Designing a minibinder against a GreA/GreB C-terminal domain protein

The binder covers a largely helical surface of the target, where nonpolar side chains lie among charged and polar ones. The target is a transcription elongation factor GreA/GreB C-terminal domain-containing protein from Pararcticibacter amylolyticus, and the binder is an 88-residue helical miniprotein. All structures and binding effects here are computed rather than measured, and may be mistaken.

Target sequence: MVRETRLILTETDFRLLTEFLMEDLHMPVYNRKKLQWKLKTARIVDKEWLPLNVVTTNSNVLVLNTTKNQTFTVHIVSPEDYDGSSHQILVSDPLAVALLGYSRGEDVECELPSGINRLKVLSVCQLSTGEVLV

Starting binder: MSERERLLEKQMRSGVVRKALTSGSLLANYNLAEVDPEAAAAQERFSRALSGLSSPEATAAYLDENPEEYERVVNAIIRKFLRELDAN

Predicted complex (target, then binder):
Amino acid sequence: MVRETRLILTETDFRLLTEFLMEDLHMPVYNRKKLQWKLKTARIVDKEWLPLNVVTTNSNVLVLNTTKNQTFTVHIVSPEDYDGSSHQILVSDPLAVALLGYSRGEDVECELPSGINRLKVLSVCQLSTGEVLV
Amino acid sequence: MSERERLLEKQMRSGVVRKALTSGSLLANYNLAEVDPEAAAAQERFSRALSGLSSPEATAAYLDENPEEYERVVNAIIRKFLRELDAN
């Protein structure tokens, strides 16, 4: 059964992914076609209307790689916020390209050096740049 | 024109194409000749001129001094990008 997934992007994430698609020379064909589909079909919303369980830039995402049966965490950041901290990945990372716009509980496939991998979004913690957590 | 296409056009006109031109990768992904041969010629002139510049400020000044050719390149890129999205 083909799962229909409704992707949701902020205007900022839509722009970052569009810039990457235009600039990248090395993306695997599988991933490039999936990114084009994402940009063609995703619902675009302002950040204040983004559901809290959607993967976006400046979020911590807990991921299950069901192909390898491994769980890991990534922090997707914009280039201006990147400082090399553990688990940080840029929008140019294949994992970020694959995960952006998906919601908790959804599955996505992407091509990694090891081949096609299926990823499940287990949890999303969105962080606001400039907000002070109390 | 759909809301997605309008957003894409707005973003490309506001700076996405300028950034791509200064990075030097745009020509490898976009052959504009089939869409607009004069836009392709302008893109090639920009690529040659920009490859000789050493700063973002000089790059920006060059693009600002050639606004009609810049706009022609932008329009061609938008149309080709939308065509590629529709093909997938």

Each mutant is made from and compared with the working design, the best binder so far. Edits always refer to the binder.

L85F, in helix 5, leaves predicted binding about the same. The leucine lies against target Q36, whereas phenylalanine lies against target L39 and K40 and makes a backbone hydrogen bond to K40. Contacts with target E11 and T18 are lost elsewhere, perhaps offsetting the new ones. L85 stays.

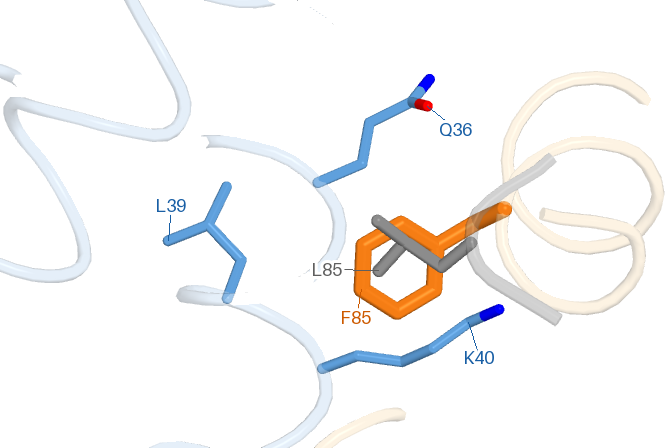
L85F is shown with the old side chain in gray, the new one in orange, and target Q36, L39 and K40 in blue. These views use one predicted model apiece and draw its polar contacts as dashes; the text counts only contacts that most of the models share.

S25V, in helix 2, also scores level and is not kept. Serine hydrogen bonds to the backbone of target E23. Valine has no hydroxyl for that bond but touches target L25 as well as E23, apparently an even trade.

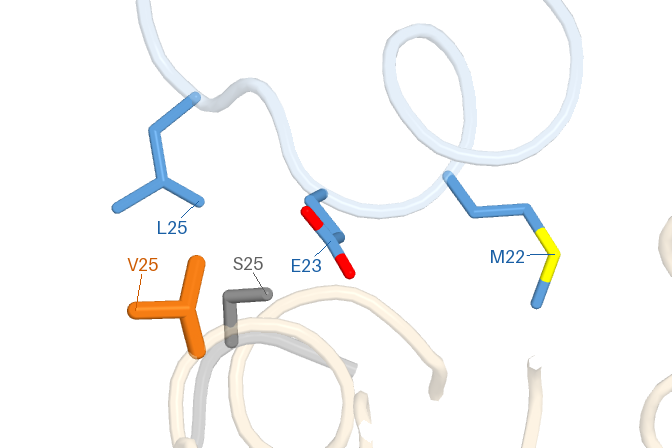
S25V is shown with target M22, E23 and L25.

L85Y is predicted to impair binding and is dropped. Leucine meets target Q36, but the tyrosine mutant cannot be placed reliably. Since phenylalanine is tolerated, the added hydroxyl is the likely difficulty.

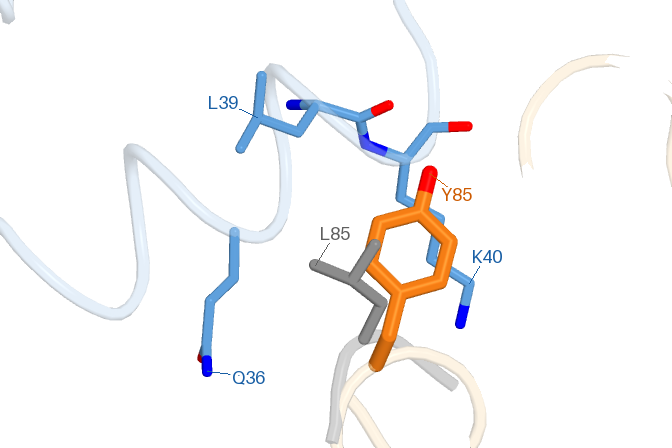
L85Y appears beside target Q36, L39 and K40.

M12Q+N88A makes no clear predicted difference and is set aside. In helix 1, glutamine gives up the methionine's contact with target M22. At the binder's C terminus, alanine still touches target Q36 but loses the asparagine's hydrogen bond. Neither lost interaction seems essential in this design.

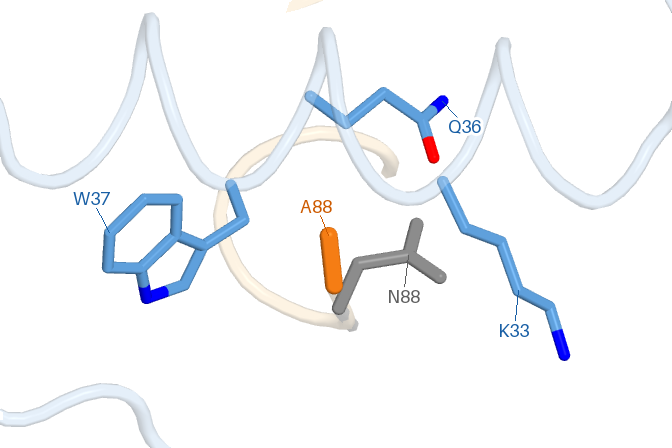
N88A is drawn with target K33, Q36 and W37.

Q11D, in helix 1, is a predicted loss, so Q11 stays. Glutamine hydrogen bonds to the backbone of target E11 and rests against target R15. The mutant has no dependable bound model, but a shorter, negative side chain may be ill suited to a spot beside a glutamate.

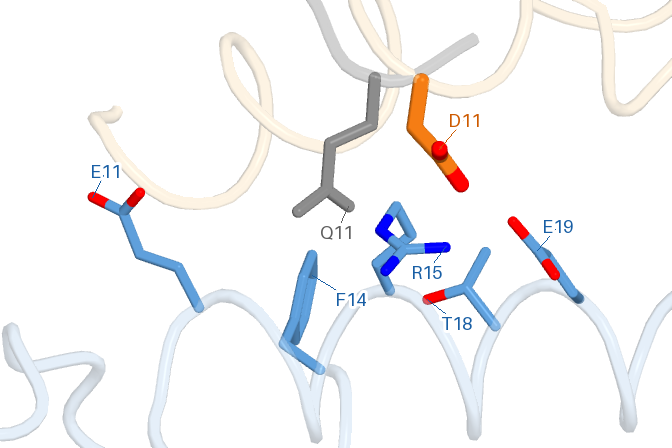
Q11D is shown among target E11, F14, R15, T18 and E19.

With F81W, in helix 5, the design is expected to be a weaker binder and is discarded. Phenylalanine fits against target T18, L21 and M22, a mostly nonpolar patch. Tryptophan may be too bulky there, though its placement is uncertain.

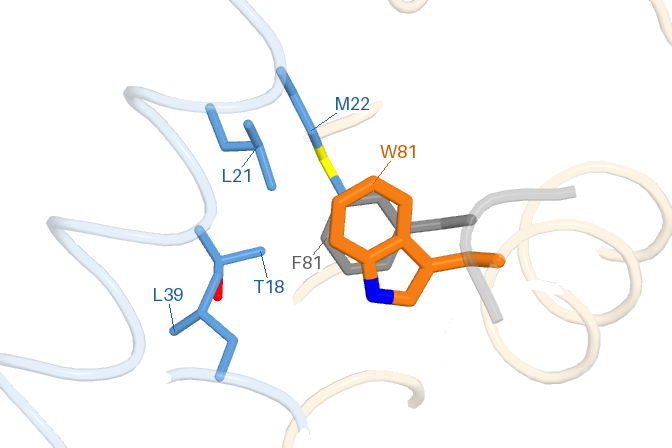
F81W appears with target T18, L21, M22 and L39.

K19A+F81I is inferior by the score and is not kept. Alanine removes the charge behind a salt bridge from helix 1 to target E19, while isoleucine replaces the ring on the nonpolar patch. No clear binding arrangement emerges, and either edit could be responsible.

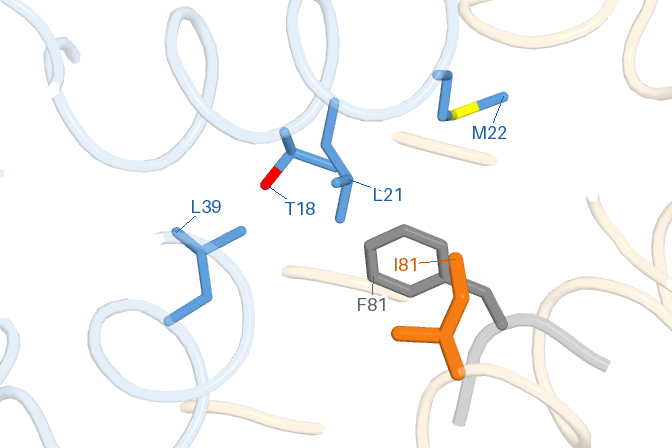
F81I is drawn with target T18, L21, M22 and L39.

F81M+N88Y scores about even, leaving the working design unchanged. Neither new residue holds a steady contact, so the ring's packing and the asparagine's bond to target Q36 both disappear. The contacts do not explain why this costs so little.

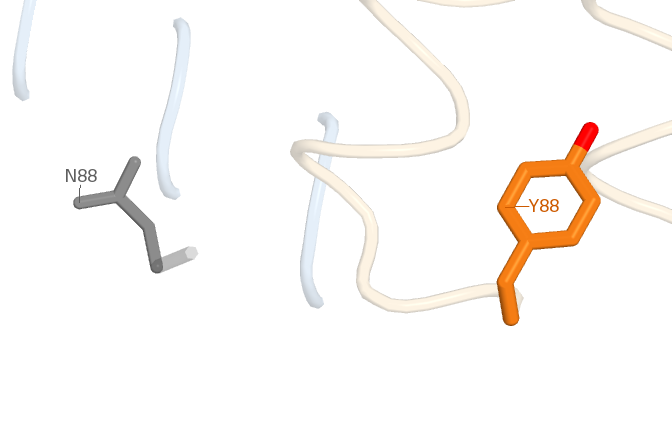
N88Y is shown with the old binder laid onto the new pose and no target residue near enough to draw.

L26F+Y70F is a predicted gain and becomes the working design. In helix 2, leucine only grazes target M22, while the larger phenylalanine settles against it, and binder N29 gains contact with target L25. Position 70, in helix 5, has no steady contact before or after. Aromatic rings pair well with methionine, which offers a plausible reason, but neither edit is tested alone.

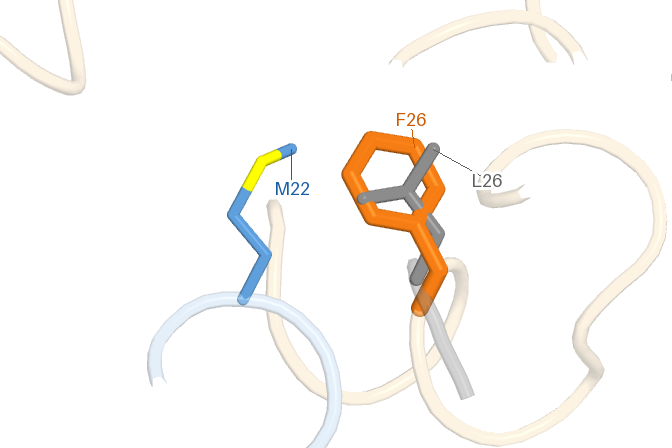
L26F is shown next to target M22.

Q11M+F81M is predicted to impair binding and is dropped. Methionine cannot reproduce the glutamine's hydrogen bond to the target E11 backbone, and position 81 loses its ring against target T18, L21 and M22. The resulting complex is uncertain. F81M is tolerated in an earlier pairing, which casts suspicion on Q11M without isolating it.

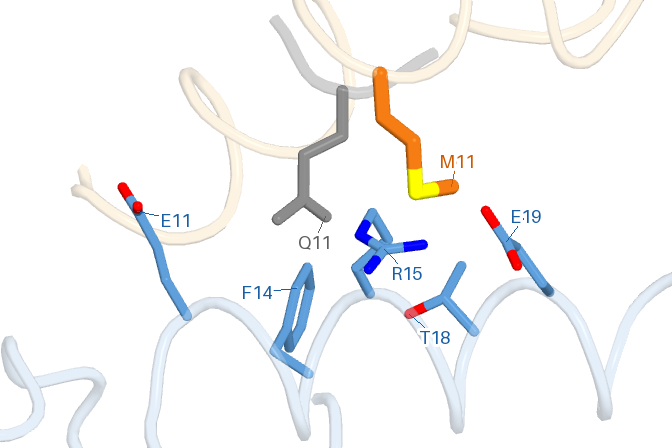
Q11M appears among target E11, F14, R15, T18 and E19.

For Q11Y the result is a predicted loss, and glutamine stays. Tyrosine keeps the backbone bond to target E11 and the packing against target F14 and R15, and adds another bond to E11. However, binder L7 leaves target F14 and binder K19 loses its salt bridge, although binder K10 gains one with target E11. Fitting the ring may cost its neighbors more than it supplies.

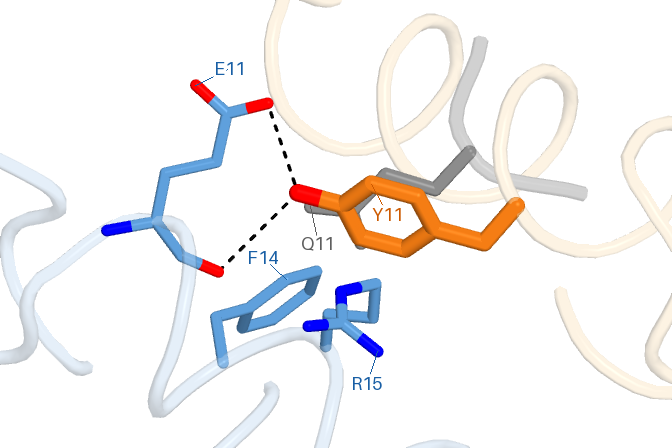
Q11Y is drawn with target E11, F14 and R15.

K19F+I77L is far inferior by the score and is discarded. Phenylalanine cannot replace the lysine's salt bridge to target E19, and the original I77, in helix 5, only brushes target M22. Without a trustworthy model of the complex, the size of the loss is unexplained.

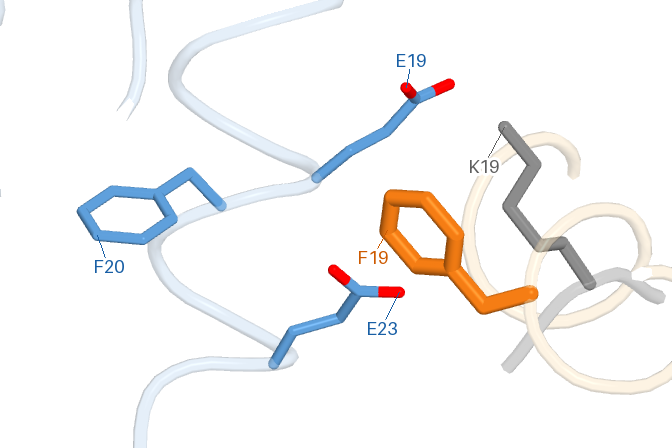
K19F is shown with target E19, F20 and E23.

L8N, in helix 1, brings a large predicted loss, so L8 stays. Leucine sits against the ring of target F14, and the mutant finds no convincing way to dock. A polar amide is probably a poor cover for this hydrophobic spot.

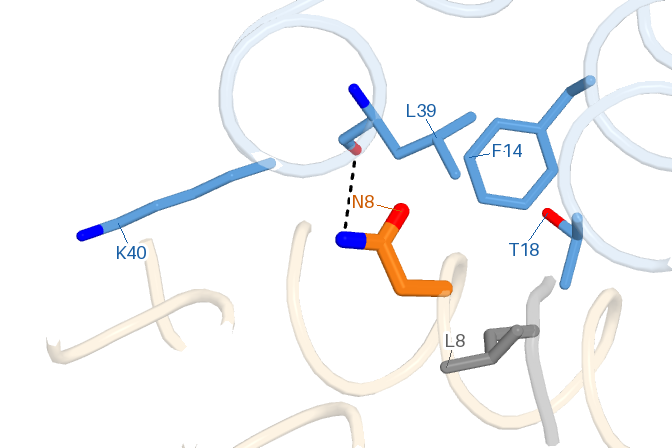
L8N appears with target F14, T18, L39 and K40.

K19I is predicted to be neutral and is not adopted. Isoleucine touches target E23 instead of pairing with target E19, and binder R18 takes over that salt bridge. This compensation may be why the lysine is dispensable here.

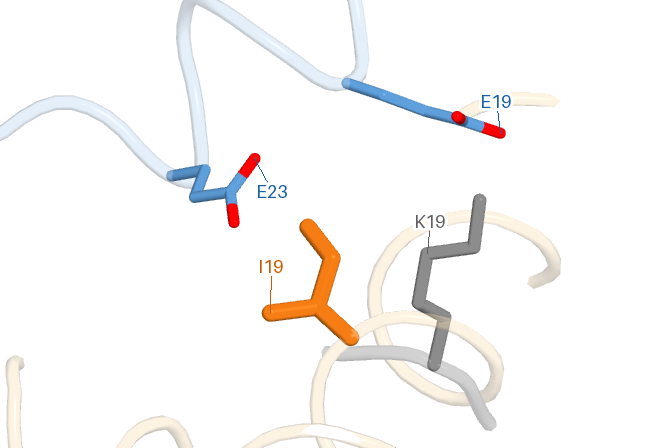
K19I is drawn beside target E19 and E23.

V16L, in helix 1, is predicted to improve binding and is carried forward. Valine lies against the charged target residues R15 and E19, whereas the longer leucine reaches target M22, probably a better partner for a nonpolar side chain. Binder Q11 and M12 also gain contact with target T18, and binder R18 pairs with target E19. The gain comes even though Q11 loses its hydrogen bond and binder L7 loses some packing.

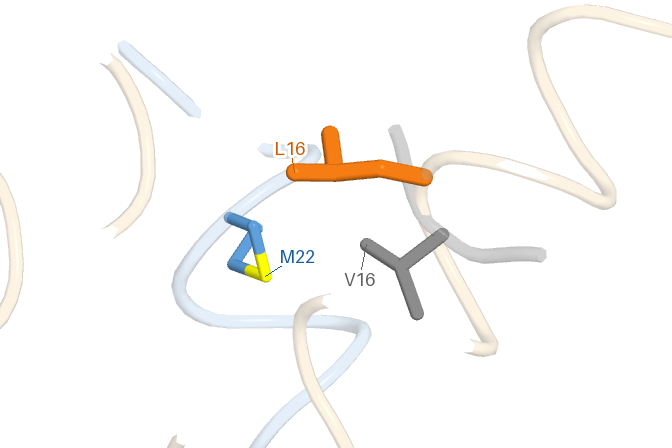
V16L is shown with target M22, the old binder laid onto the new pose.

Q11Y, made on this new working design, is expected to give a weaker binder and is dropped. Glutamine now rests against target F14, R15 and T18. Tyrosine exchanges T18 for packing and hydrogen bonds with target E11, but the binder shifts, parting its L16 from target M22 and its M12 from target T18. Again the ring seems to gain local contacts at the expense of others.

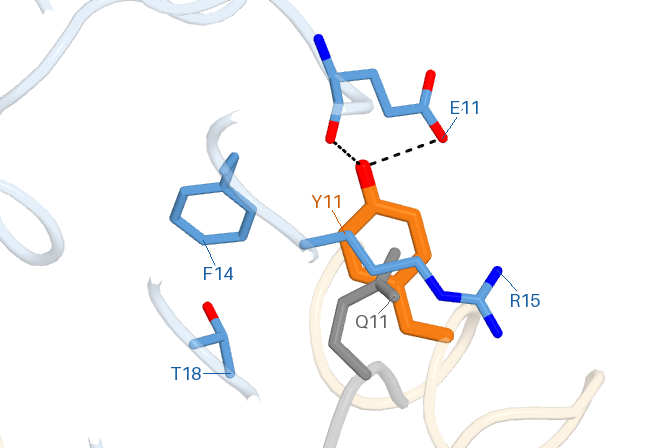
Q11Y appears with target E11, F14, R15 and T18.

S14R, in helix 1, is superior by the score and joins the working design. Neither serine nor arginine contacts the target steadily, so the contacts give no explanation. A longer-range attraction to acidic target residues is one possibility.

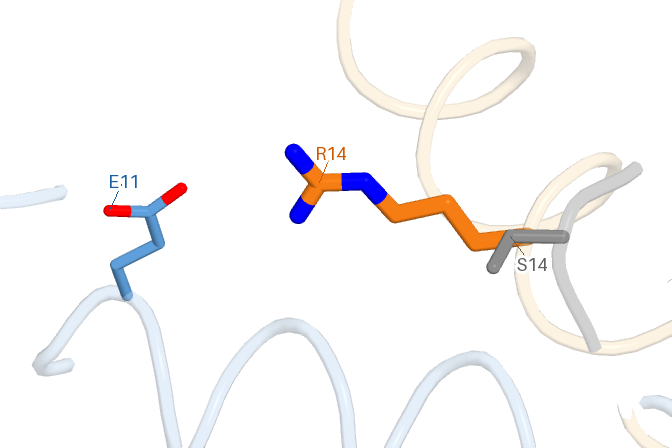
S14R is drawn with target E11.

G24P+L50V yields a predicted gain, and both edits are kept. These positions, in helices 2 and 3, have no lasting target contact before or after, but binder F26 now meets target L25. The effect may be indirect, through a stiffer backbone or altered internal packing, and cannot be assigned to either edit.

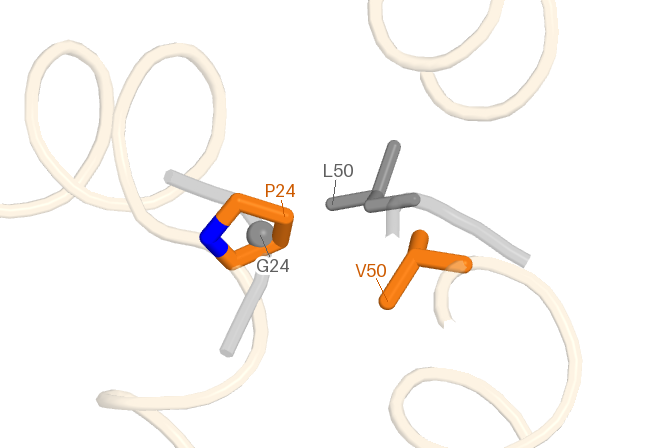
G24P+L50V is shown with no target residue close enough to draw.

K19Q+N31G is expected to be a much weaker binder and is discarded. By now K19 only skims target E23, and N31, in a binder loop, has no steady contact. The mutant cannot be positioned with confidence, and lost contacts do not account for the result. Glycine might loosen the loop, but the edits are not separated.

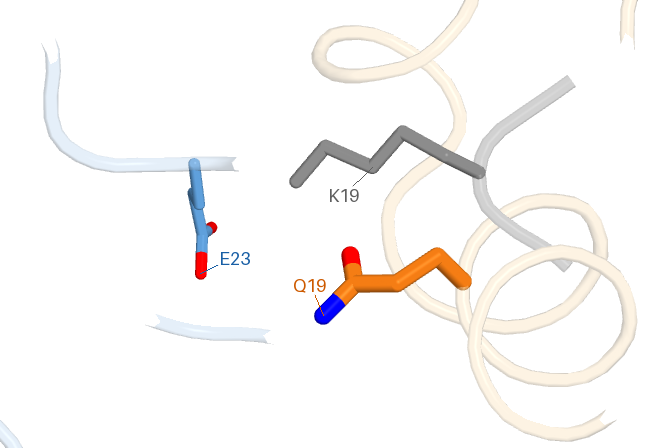
K19Q is shown beside target E23.

The best design overall carries S14R+V16L+G24P+L26F+L50V+Y70F. It is predicted to bind far better than the start, with a confidently modelled interface.

Final binder: MSERERLLEKQMRRGLVRKALTSPSFLANYNLAEVDPEAAAAQERFSRAVSGLSSPEATAAYLDENPEEFERVVNAIIRKFLRELDAN

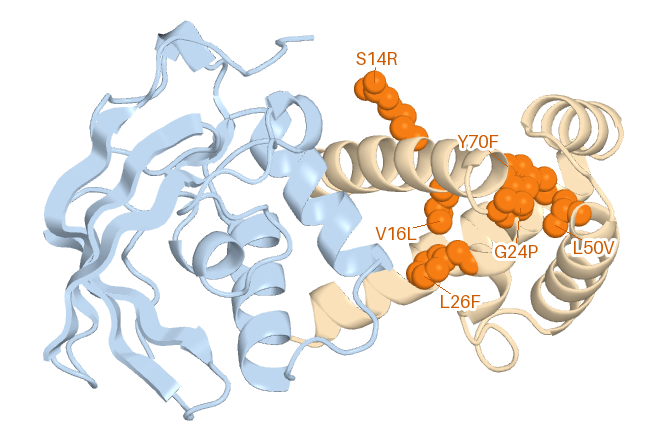
The whole final complex shows the target in pale blue, the binder in pale orange, and side chains that differ from the start as orange spheres.

The predictions favor a binder that covers target F14 and M22 with nonpolar side chains of suitable size. Binder L7 and L8 cover F14, while M12, L16 and F81 gather around M22, with leucine preferred to valine at 16. Binder F26, introduced together with F70, ends up against target E23 and L25. Glutamine is the best residue tried at binder position 11, where it lies across target F14, R15 and T18.

Polar contacts surround this patch. Binder R4 bonds to the target backbone at L39, K40 and A42, and binder R18 and E84 pair with target E19 and R32, though none of these is tested by an edit. Positions without steady contacts also matter, as the predictions favor arginine at 14 and the combination of P24 and V50. They disfavor asparagine at 8, aspartate or tyrosine at 11, tryptophan at 81 and tyrosine at 85. Position 19 tolerates isoleucine alone, but every paired edit involving it is a predicted loss. Overall, the predictions favor preserving the packing on target F14 and M22 over adding hydrogen bonds that disturb it.